The target is a recombinase domain-containing protein from Enterobacterales.

Target sequence: MYGKLRNSKTAIFDEKVKPVFEELIEYGFGYSALANALNTKGIPTRWGQHWTIDSVRQTLKRLDLKTL

Starting nanobody, numbered sequentially: QVQLQESGGGLVQPGGSLRLSCAASGSIFGIILMGWYRQDPGKGRELVALIFPRGTIYYAGSVKGRFTISRDNAKNTVYLEMSSLKPEDTAVYYCNALKLDRDNGFTDFWGQGTQVTVSS

Modelled complex:
Amino acid sequence: MYGKLRNSKTAIFDEKVKPVFEELIEYGFGYSALANALNTKGIPTRWGQHWTIDSVRQTLKRLDLKTL
Amino acid sequence: QVQLQESGGGLVQPGGSLRLSCAASGSIFGIILMGWYRQDPGKGRELVALIFPRGTIYYAGSVKGRFTISRDNAKNTVYLEMSSLKPEDTAVYYCNALKLDRDNGFTDFWGQGTQVTVSS
């Protein structure tokens, strides 16, 4: 969305994690599998918390990514 | 079914450097990422770095700018180049591989660990 700014912490986080999400999606991971994989590997949310299906969904939407 | 062999640990002085290696063998098809974890005595394992087959890299914040992960896909080997080492980097370093199982599950495989000690 042009003209709308994300805060710098969110933008830094998104740049860091977007390619991770892209690689996992290519292996066919859905929302639940993404959350489980990220939690198992110790990659936290931008707030330092565990991933949930909801936080995965919101992050994918922000990154303009979709699972298949 | 997947064996991971670490090497390269040792004793170094603060500010020094080490290069860790981890070679994967066995049923390696289906490995979707490899990486390094470390563990202090009496504490849980901490993620250090992950690398994906296409070269995507994730570093934990604690090692940003000091450690570099790389992979030689032909040798199924990952490396961790550690520089500007500090006493707080002292730990057993474990290689890890995540293998995709059937039905969208996954399995972790772990090496035996290599000791890194940073001491004056």

All structures and binding effects described here are computed predictions, not measurements.

## Variant 1: L50Y

Q: The binder's L50, in CDR2, rests against target K41 and I43. Would you keep the L50Y variant or drop it?

A: Drop it; predicted binding suffers greatly. No reliable complex emerges, perhaps because tyrosine is too bulky for this spot.

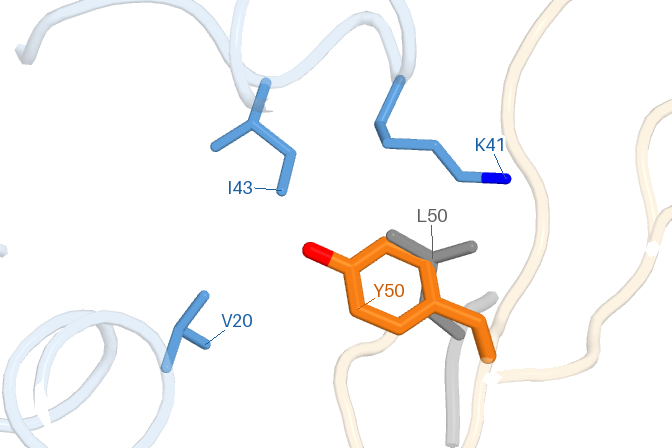
L50Y near V20, K41 and I43, with the old side chain gray, the new one orange and target residues blue. Dashes in these pictures mark polar contacts in a single prediction; the text follows the consensus of the predictions, so the two can differ.

## Variant 2: L98M/F106I

Q: In CDR3, L98 touches target K41, while F106 covers target F29, N36, A37 and T40. In what direction, if any, would L98M/F106I move binding?

A: Upward, by prediction, and this becomes the current lead. M98 still meets K41, while I106 retains only A37. Flexible methionine or the smaller isoleucine may fit more comfortably, but neither can be credited alone.

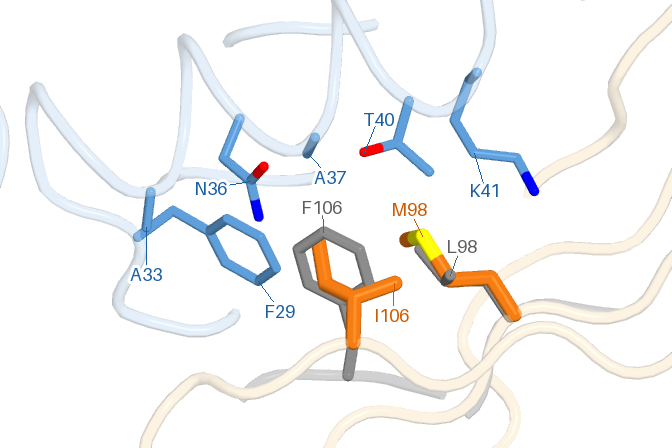
L98M/F106I with target F29, A37, T40 and K41.

## Variant 3: L50W/P53G

Q: In CDR2, L50 contacts target K41 and I43, and P53 touches target Y27. Does L50W/P53G help or harm binding?

A: It harms predicted binding badly. W50 keeps leucine's partners, but G53 leaves Y27, and binder T56 loses V20 and a backbone hydrogen bond to E23. Tryptophan may crowd the interface, or glycine may loosen the loop.

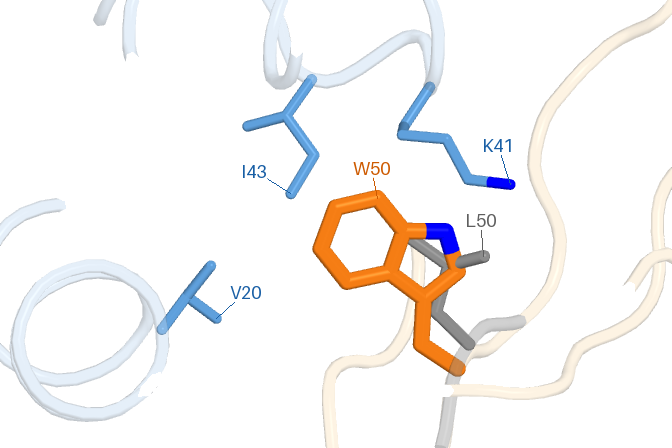
L50W with target V20, K41 and I43.

## Variant 4: N104V

Q: N104, in CDR3, has no lasting contact with the target. Can N104V be regarded as beneficial?

A: No, it is predicted to be inconsequential, and the current lead stands. Although binder I106 picks up target F29, valine itself finds no partner, which probably explains the indifference.

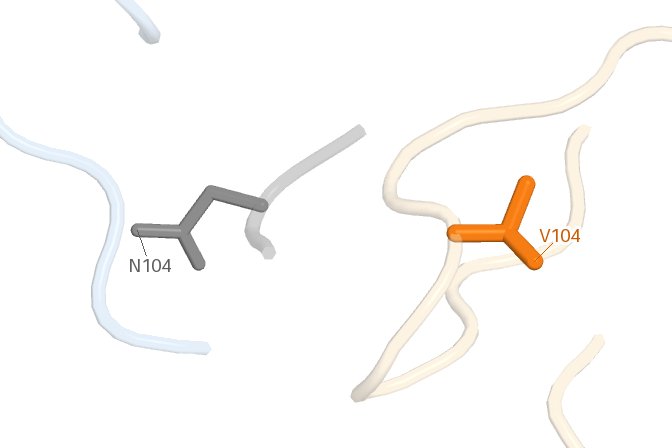
N104V, with the old binder overlaid on the new pose and no target residue near enough to draw.

## Variant 5: L50T

Q: With L50 lying against target K41 and I43, is the L50T variant expected to keep, gain or lose binding?

A: It is expected to lose a great deal. Threonine only grazes I43, and binder Y58 loses target V20, although binder L33 gains K41. Since larger and smaller replacements both fare poorly, leucine's size and nonpolar shape seem well matched here.

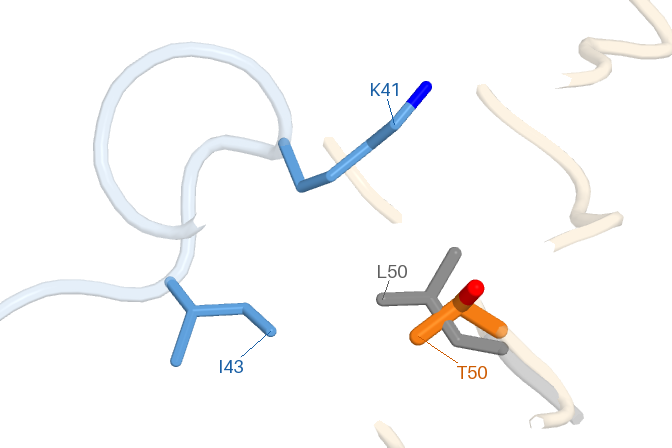
L50T with target K41 and I43.

## Variant 6: D108N

Q: D108, in CDR3, forms a salt bridge with target K41. What does D108N do to complex formation?

A: It is predicted to leave it about the same, so the substitution is not adopted. N108 hydrogen-bonds to K41, suggesting that a neutral polar partner can stand in for the charge.

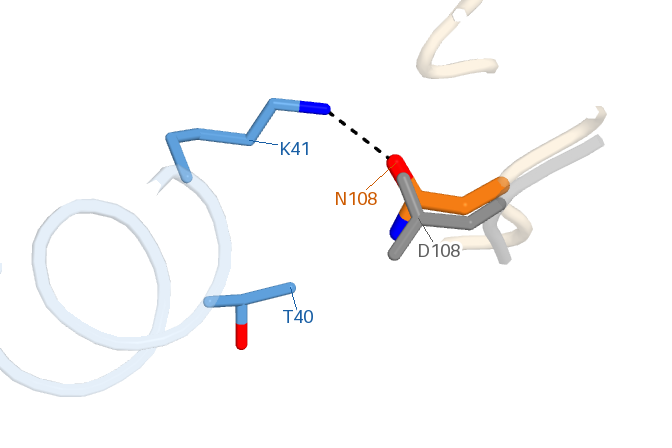
D108N with target T40 and K41.

## Variant 7: F52Y/Y58P

Q: In CDR2, F52 sits against target V20, E23 and L24, and Y58 against K16, V20 and I43. Would you keep F52Y/Y58P or drop it?

A: Drop it; modelled binding suffers severely, with no dependable pose. Proline removes an aromatic ring and may distort the backbone, while the hydroxyl added at 52 may be awkward to bury. Either could be responsible.

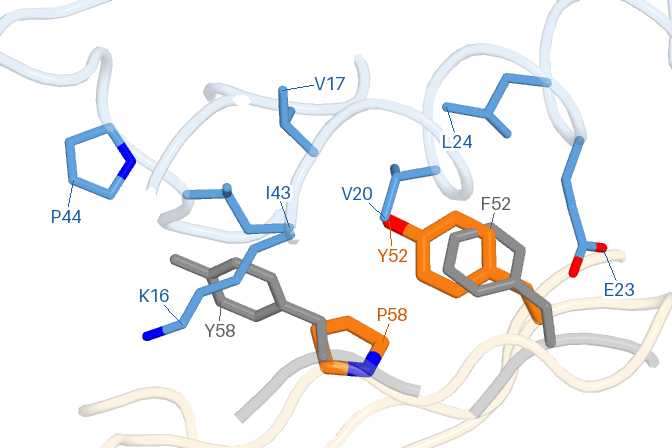
F52Y/Y58P with target K16, V20, E23, L24 and I43.

## Variant 8: F52L/D108K

Q: F52 contacts target V20, E23 and L24, and D108 pairs with target K41. Which way, if at all, would F52L/D108K move binding?

A: Sharply downward in the prediction, which yields no trustworthy complex. Lysine at 108 would plausibly repel K41, and leucine offers less surface than phenylalanine, but their effects cannot be separated.

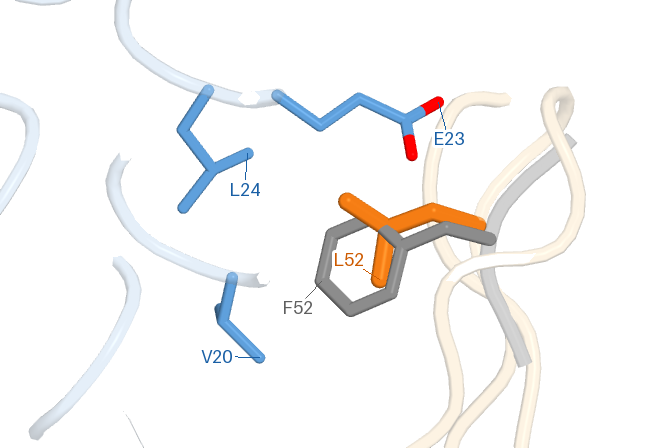
F52L with target V20, E23 and L24.

## Variant 9: D101L

Q: D101, in CDR3, makes no steady contact with the target. Does D101L help or harm binding?

A: It helps predicted binding and joins L98M/F106I in the current lead. L101 does not engage the target either. Elsewhere, binder I106 gains F29 and T40 and L33 gains K41, while R54 and T56 lose some contacts. Similar shifts accompany the neutral D108N, so contacts hardly explain the gain; an effect on loop shape or charge is possible.

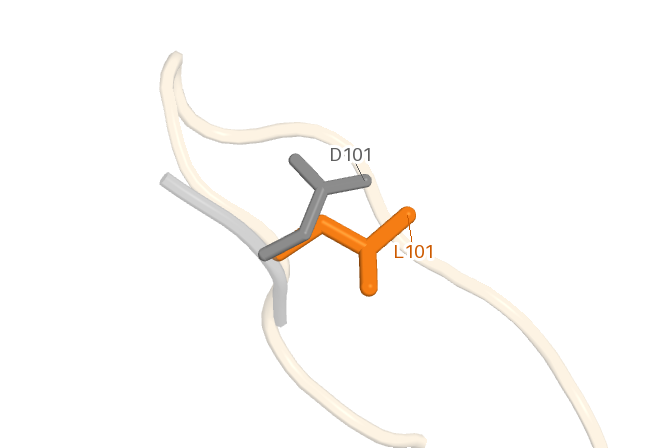
D101L, with no target residue near enough to draw.

## Variant 10: M98Y/D108W

Q: M98 touches target K41, and D108 forms a salt bridge with it. Can M98Y/D108W be regarded as beneficial?

A: No, it is predicted to be highly detrimental, and no convincing pose is found. Two large rings may overcrowd K41 while depriving it of its acidic partner.

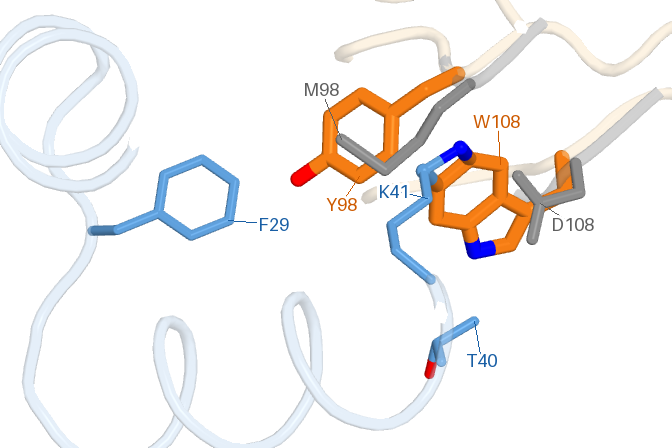
M98Y/D108W with target F29, T40 and K41.

## Variant 11: L100P/I106P

Q: In CDR3, L100 meets target Y27 and F29, and I106 meets F29, A37 and T40. Should L100P/I106P keep, gain or lose binding?

A: It is expected to lose binding. Neither proline holds a target contact. The pair removes nonpolar cover from around F29 and probably reshapes the loop too.

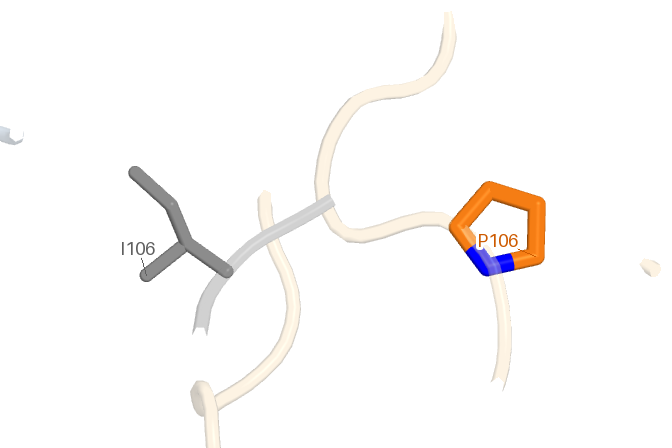
I106P, with the old binder overlaid on the new pose and no target residue near enough to draw.

## Variant 12: L100I/N104S

Q: L100 touches target Y27 and F29, and in the current lead N104 hydrogen-bonds to the backbone of target G28. How does L100I/N104S affect complex formation?

A: It is predicted to leave it essentially unaffected, and the lead is unchanged. I100 and S104 preserve those interactions, apparently because each resembles the residue it replaces.

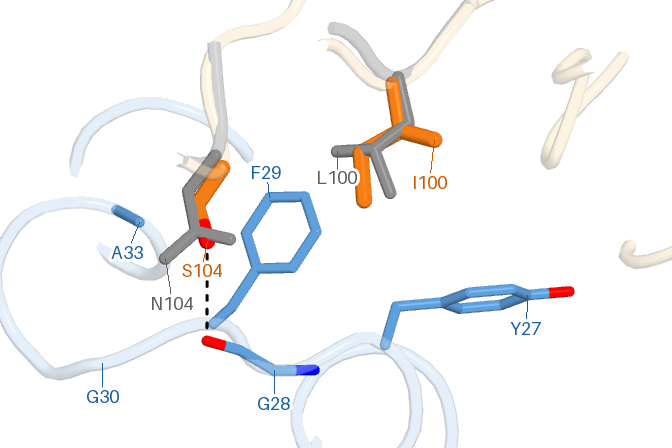
L100I/N104S with target Y27, G28 and F29.

## Variant 13: F52R/Y58R

Q: F52 lies against target V20, E23 and L24, and Y58 against K16, V20 and I43. Would you keep F52R/Y58R or drop it?

A: Drop it; computed binding collapses, leaving no credible pose. Arginines probably suit this largely nonpolar patch poorly, and R58 would place positive charge near K16.

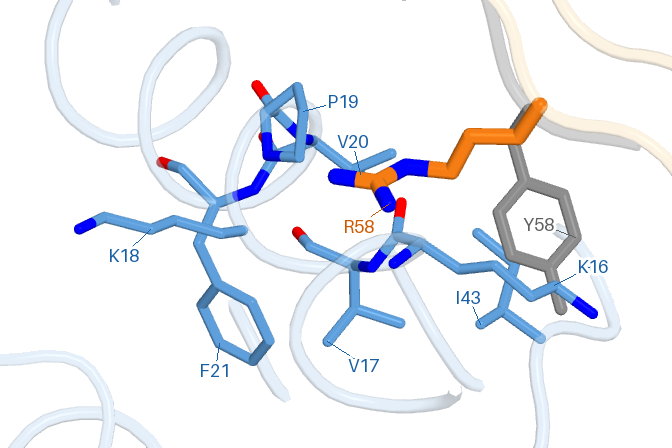
Y58R overlaid on the earlier design's pose, with target K16, V20 and I43.

## Variant 14: I32R/P53K

Q: I32, in CDR1, contacts target Y27 and F29, while P53 just brushes Y27. In what direction, if any, would I32R/P53K move binding?

A: Upward, as modelled, and both substitutions enter the current lead. R32 keeps only Y27, and K53 has no steady partner. Binder L47, N104 and I106 gain target G42, F29 and K41 respectively, while L33 loses K41 and F52 loses L24. Added positive charge may complement nearby target E23 and E26, though no new salt bridge appears and neither substitution is tested alone.

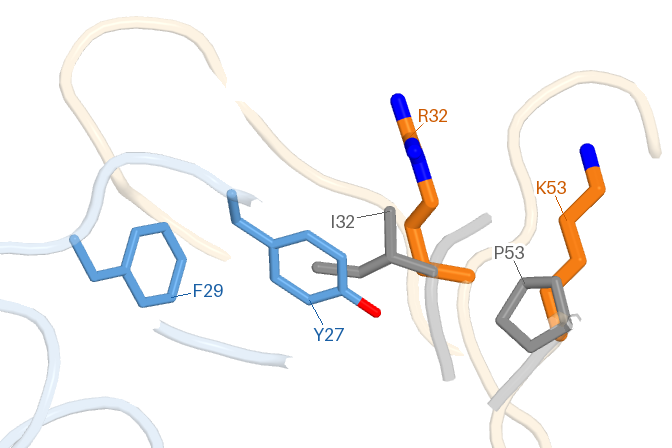
I32R/P53K with target Y27 and F29.

## Variant 15: N104P

Q: N104 now leans against target F29. Does N104P help or harm binding?

A: It greatly harms predicted binding. P104 still touches F29, and although binder I106 loses K41, contacts also form elsewhere, so they explain little. Earlier leads tolerate valine or serine here, which suggests that proline's backbone constraint is the problem.

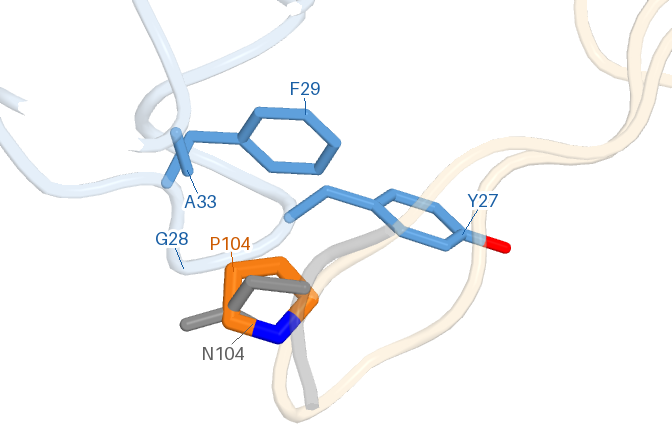
N104P with target Y27, G28, F29 and A33.

## Variant 16: T56D

Q: T56, in CDR2, touches target P19 and E23 and hydrogen-bonds to the latter. Can T56D be regarded as beneficial?

A: No, it is predicted to be strongly detrimental. D56 keeps P19 but loses the hydrogen bond and puts negative charge beside E23. Repulsion is the likely cause, and a new salt bridge between binder R54 and target E26 does not compensate.

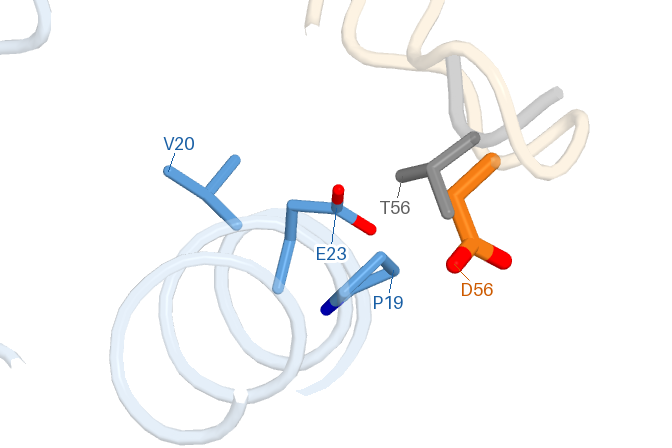
T56D with target P19, V20 and E23.

## What the predictions favor

The best design is variant 14, carrying I32R/P53K/L98M/D101L/F106I. It is predicted to bind far better than the starting nanobody, with a confidently modelled interface.

Final sequence: QVQLQESGGGLVQPGGSLRLSCAASGSIFGIRLMGWYRQDPGKGRELVALIFKRGTIYYAGSVKGRFTISRDNAKNTVYLEMSSLKPEDTAVYYCNAMKLLRDNGITDFWGQGTQVTVSS

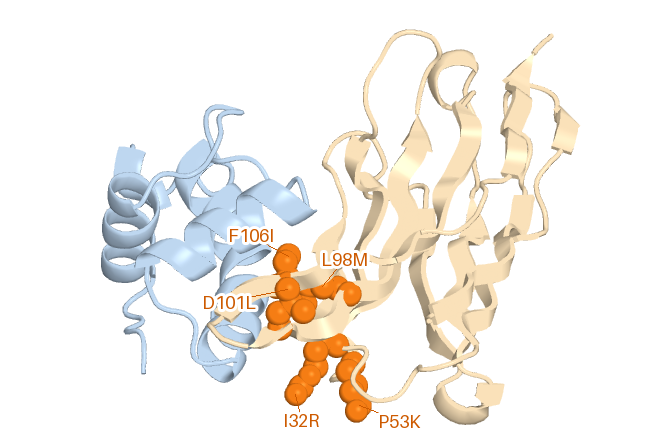
The final complex, with the target pale blue, the binder pale orange and side chains that differ from the start as orange spheres.

Along the target's K16–E23 helix, the predictions favor aromatic F52 and Y58 over V20, although these are only ever replaced alongside another substitution. Binder 56 favors an uncharged hydrogen-bonding residue facing E23, and 50 favors leucine against K41 and I43.

Target K41 is held by nonpolar contact from binder M98 and by polar partners: Y37 at its backbone, N96, and aspartate or asparagine at 108. Around target Y27 and F29, aliphatic residues suit binder 100 and 106. Leucine at 101 and the basic pair at 32 and 53 are also favored, for less certain reasons.

The predictions argue against resizing L50, putting an acid at 56 or placing proline at 104. From paired substitutions, they also caution against prolines at 58, 100 and 106, arginines at 52 and 58, and positive charge or bulky rings at 108 or 98 beside K41.